A phenylalanine on one helix of peptidyl-tRNA hydrolase from Polarella glacialis lay at the centre of this site, with a short strand beside it and charged side chains around the rim. The binder was a three-helix miniprotein of 63 residues. All structures and binding outcomes here were computed, and none was measured in an experiment.

Target sequence: MTAEGFGAEPAEVASTSGPLPTMEPTACHGTAADKESSASAPVRKDPLVMYVMIRKDLDWPMGALMNQACHASSAVTWEAREDTQAVDYFSEVEGQMTTMTMGAADEVELRKVAEKLFAAGFPARLWVEQPEGVASALATWPRRRSELQKFFKGIKRF

Starting binder: GVEEARRFFEQLFRNFPNAEKNPEESERRKKVSKAISKQLEKRGYTRAQLRAIFMDVARELSQ

That phenylalanine was the target's F118, and the binder's first two helices lay against it. Each mutant was made from the best design so far, the template, and compared with it. Edits always name binder residues, and because they came in pairs, neither partner could be judged alone.

The first mutant was K30F+E60D. K30, on helix 2, touched G7 near the target's N-terminus, while E60 on helix 3 had no lasting contact. Predicted affinity fell sharply. The mutant could not be placed reliably on the target, so there were no new contacts to explain the loss.

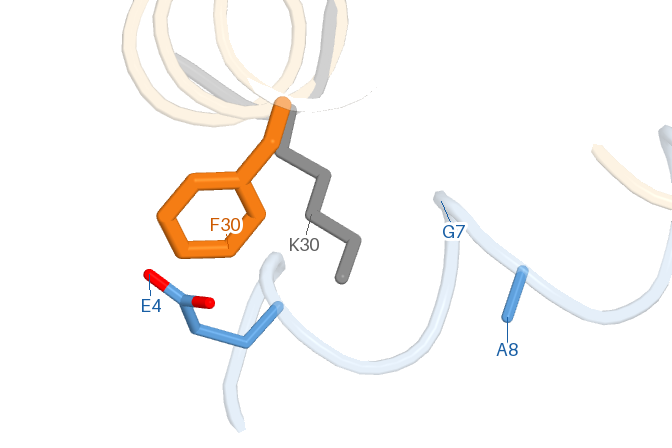
K30F laid onto the template's pose near target E4, G7 and A8, with the old side chain gray, the new one orange and target residues blue. Each close-up shows one of several predicted models, with close polar atoms joined by dashes; the description keeps to bonds found in a majority of the models.

Q11N+A35E changed both helices flanking F118. Q11 on helix 1 hydrogen-bonded to target E79 and lay against F118 and W141, and A35 on helix 2 rested on target A119. This mutant was predicted to bind much more weakly. Its position was uncertain, but asparagine may have been too short to reach E79, and glutamate may have crowded a close, nonpolar contact.

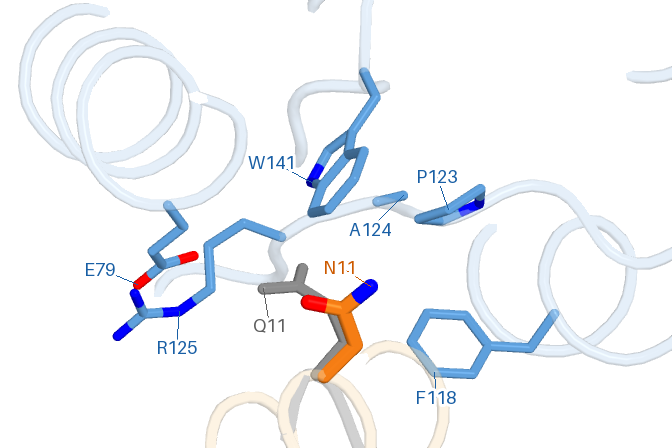
Q11N laid onto the template's pose, near target E79, F118 and W141.

In E20L+R29L, the loop residue E20 had touched target E12, and R29 on helix 2 had grazed target A11. The pair was predicted to impair binding. No dependable arrangement emerged, and such peripheral contacts offered little explanation.

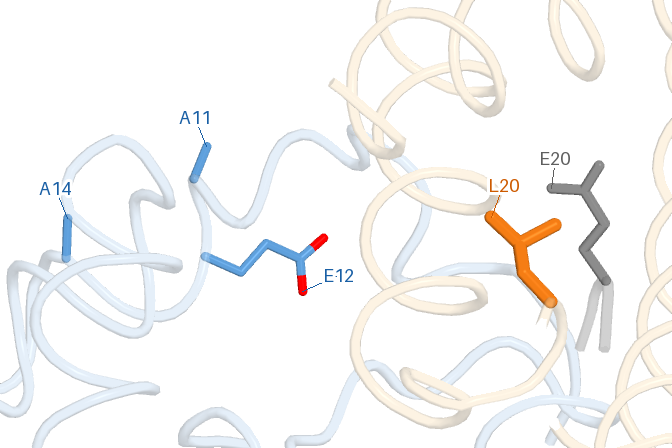
E20L with target A11, E12 and A14.

R28L+K34M replaced two positive residues on helix 2. R28 lay against the target's R111, a like charge, and K34 had no regular partner. Predicted affinity was far lower, with no settled binding position. Removing an apparent repulsion was not enough, perhaps because arginine also suited the nearby target E115.

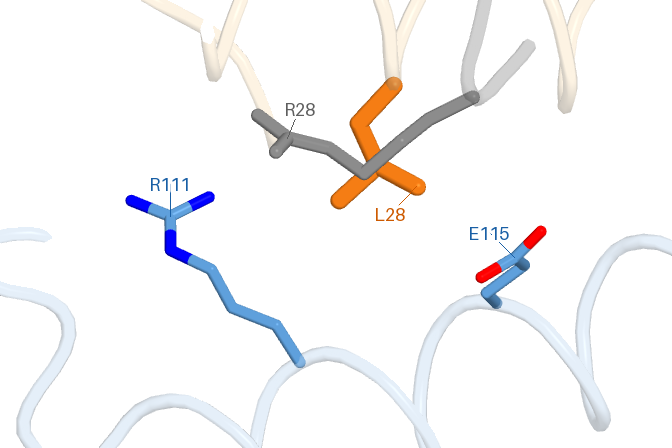
R28L with target R111 and E115.

E20Y+F54L altered the loop contact with target E12 and a helix 3 contact with target F6. It was greatly inferior by the score. The model found no convincing placement, leaving the cause open, though leucine would offer F6 less surface than phenylalanine did.

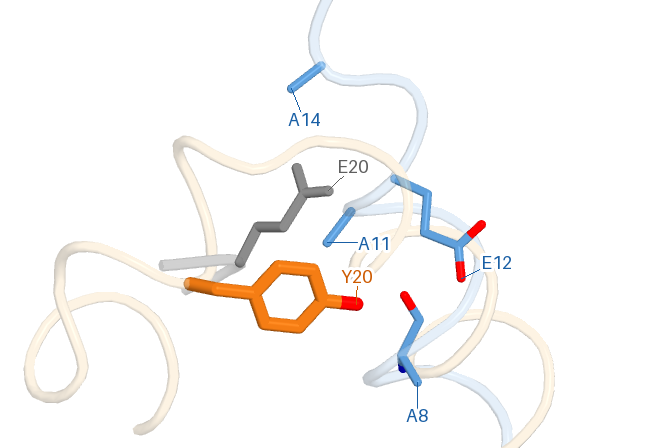
E20Y laid onto the template's pose, near target A8, A11, E12 and A14.

Next came L12M+L50Q. L12 on helix 1 brushed target F118, and L50 on helix 3 leaned on target F6. Predicted affinity dropped steeply, and the complex was poorly defined. Either leucine may also have helped hold the binder's helices together.

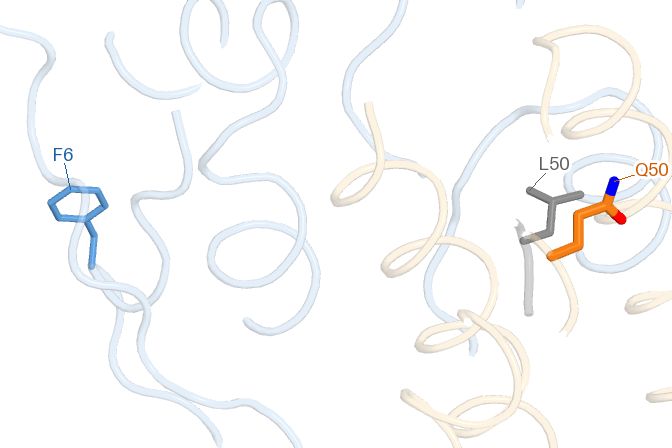
L50Q with target F6.

In Q39S+R47L, Q39 on helix 2 had hydrogen-bonded to the backbone of target A119, and R47 on helix 3 had only skimmed target F6. The mutant was predicted to bind more weakly. No trustworthy contacts could be read, though serine might have been too short to reach that backbone.

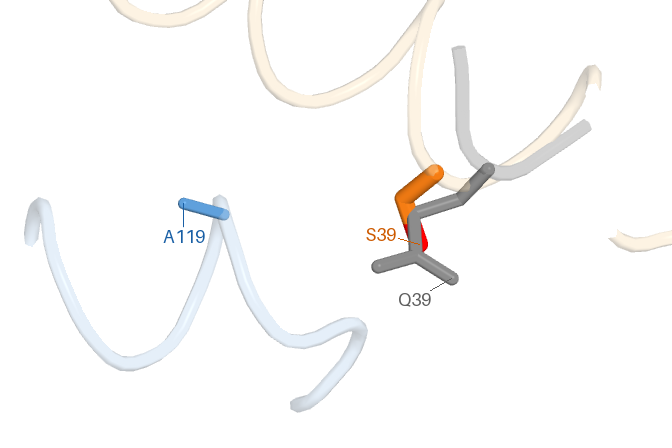
Q39S with target A119.

P17D+L50M changed the loop proline that rested on target V128, along with the leucine beside target F6. The edits were predicted to impair binding severely, and the binder had no clear seat. Aspartate would make the loop less rigid and put a charge beside a nonpolar valine, either of which could have mattered.

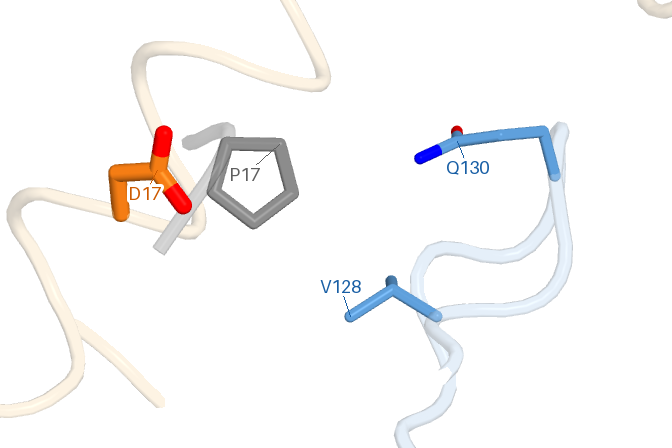
P17D with target V128 and Q130.

A35R+S37M lengthened two helix 2 side chains. A35 sat against target A119, and S37 made no consistent contact. Predicted affinity was much lower, without a reliable model of the complex. Mutants with glutamate and arginine at position 35 had now both fared badly, hinting that a long, charged residue did not fit there.

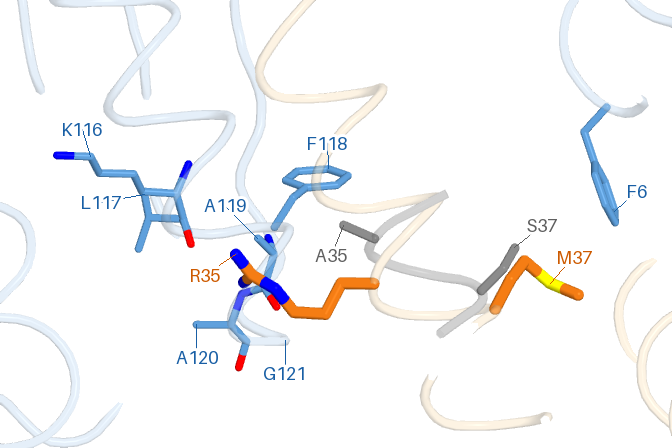
A35R+S37M laid onto the template's pose, near target F6, F118 and A119.

Q11L+R14L made helix 1 less polar. Q11 hydrogen-bonded to target E79 and touched F118 and W141, while R14 formed a salt bridge with E79 but also lay against the like-charged target R125. Predicted affinity rose, and this mutant became the template. L11 nestled among target F118, P123, R125 and W141, and L14 lay against E79 and R125. Burying nonpolar surface and easing the repulsion probably outweighed the lost polar bonds. The carbon stalk of an arginine such as R125 can be a good partner for leucine.

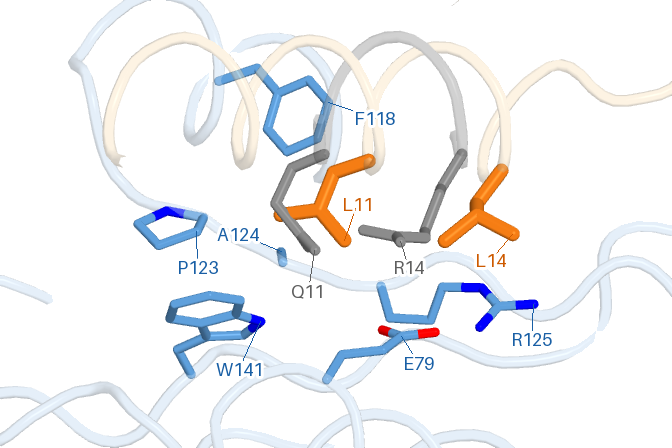
Q11L+R14L with target E79, F118, P123, R125 and W141.

L14R+S37M put arginine back where L14 touched target E79 and R125, and replaced S37, which now contacted target F6. Predicted affinity fell. The binder shifted, and R14 regained both its salt bridge and its closeness to R125. M37 and binder R51 no longer touched F6, while binder R43 found the backbone of target G121. The result was consistent with a preference for leucine at position 14, though S37M could share the blame.

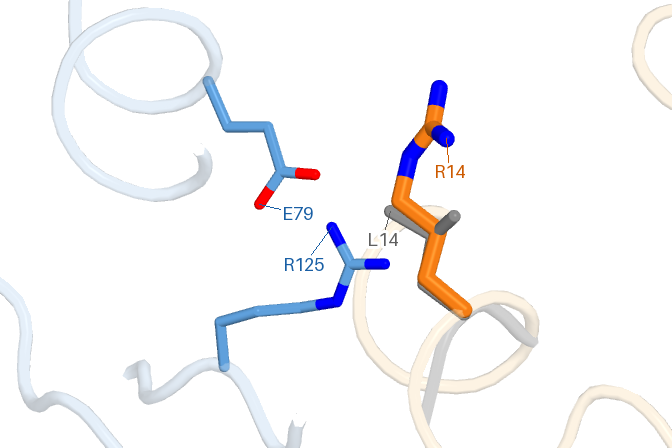
L14R with target E79 and R125.

In N15A+R47A, N15 at the end of helix 1 had hydrogen-bonded to the backbone of target A124 and L126 and touched R125 and L126, while R47 had barely reached target F6. The mutant was predicted to bind much more tightly and became the new template. The binder moved so that A15 rested on L126, its backbone hydrogen-bonding to target R111, and A47 had no steady contact. Binder P17 gained target Q130 and Q39 gained G121, although L11 left W141 and R7 approached the like-charged target R81. The smaller side chain at 15 may have let the helix settle into a better fit, but R47A could also have contributed.

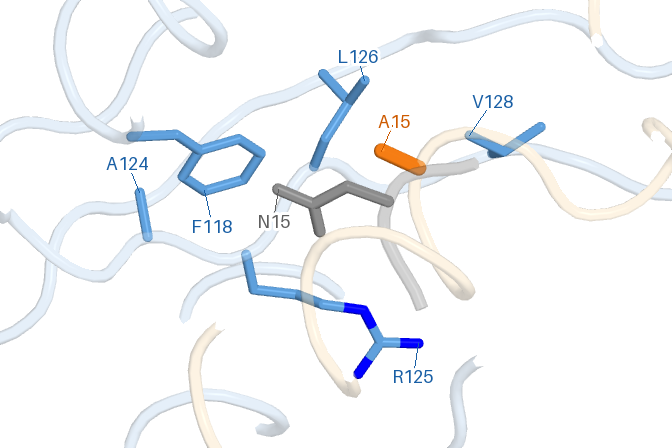
N15A with target F118, A124, R125, L126 and V128.

A15M+K34L enlarged the alanine that sat by target L126 and R111, and replaced the lysine that had no target partner. It was inferior by the score. M15 kept both contacts and added target A114 and F118, while L34 stayed out of the interface. The binder shifted, returning L11 to W141 and Q39 to the A119 backbone, as before N15A. Methionine may have pushed the helix out of its preferred seat, so extra contacts did not mean a better design.

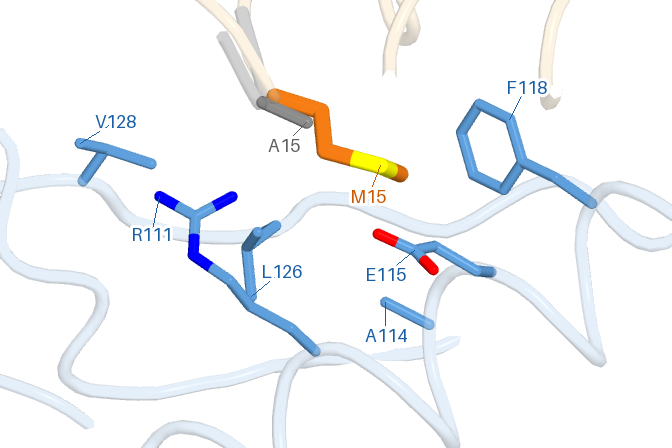
A15M with target R111, A114, F118 and L126.

In Q39N+L61Q, Q39 had hydrogen-bonded to the backbone of target F118 and touched G121, while L61 on helix 3 had no lasting contact. Predicted affinity was essentially unchanged, and the template was kept. N39 only grazed target A119, A120 and G121, Q61 found no partner, and a shift moved binder R7 away from target R81. Either the hydrogen bond was worth little or relief of that repulsion offset its loss.

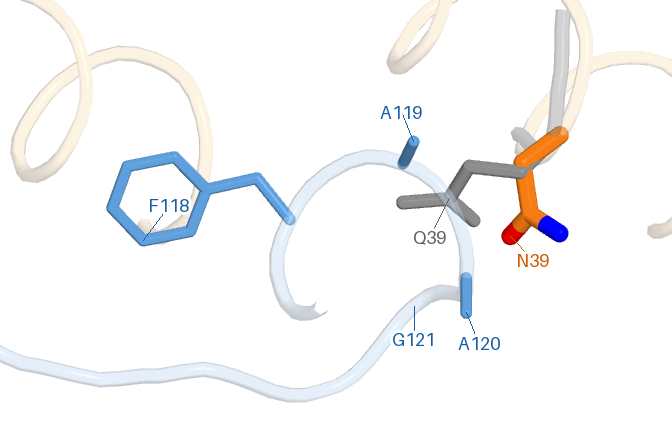
Q39N with target F118, A119, A120 and G121.

L14F+R28F introduced two aromatic rings. L14 lay on target R125, and R28 in this template formed a salt bridge with target E115. Predicted affinity fell a long way, and no credible complex emerged. Phenylalanine could not keep the salt bridge at 28 and may have been too bulky at 14.

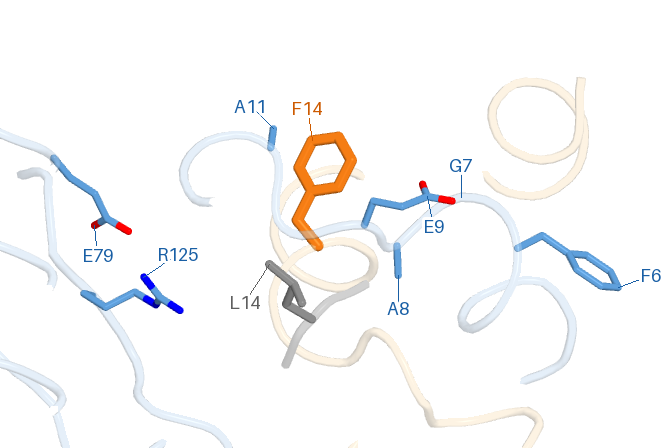
L14F with target E79, R125 and nearby N-terminal residues.

L11W+F13R changed helix 1, where L11 fitted among target F118, P123, A124 and R125, and F13 had no steady target contact. The mutant was predicted to bind far more weakly, and its placement was unresolved. Tryptophan may have overfilled the space, or arginine at 13 may have disturbed the binder's own packing.

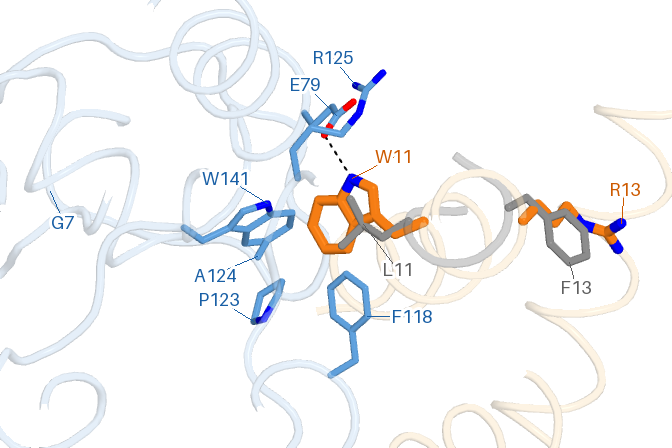
L11W+F13R with target E79, F118, P123, R125 and W141.

The best design therefore carried Q11L+R14L+N15A+R47A. Its predicted affinity was far higher than that of the starting binder, and its interface was modelled with confidence.

Final binder: GVEEARRFFELLFLAFPNAEKNPEESERRKKVSKAISKQLEKRGYTAAQLRAIFMDVARELSQ

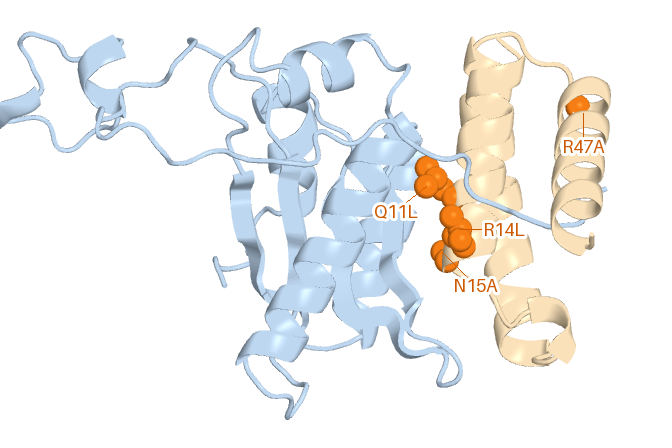
The final complex, with the target pale blue, the binder pale orange and the side chains that differ from the start as orange spheres.

For this target, the predictions favored a compact nonpolar face over F118 and the neighbouring strand. On binder helix 1, that meant leucine at 11 among target F118, P123 and R125, leucine at 14 on R125, and a small residue at 15 against L126. Binder F8 covered target G121 to P123, and the loop's P17 and N18 met target V128 and Q130. On helix 2, V32 and I36 lay on target F118 and the small A35 on A119, with R28 paired to target E115 and R43 bonded to the G121 backbone. Position 39 appeared to tolerate either glutamine or asparagine.

Subject to the paired nature of the edits, the predictions argued against bulky side chains at binder positions 11, 14 and 15, a positive charge beside target R125, long charged residues at 35, and the loss of P17 or R28. They favored a close fit of modest side chains over keeping every hydrogen bond.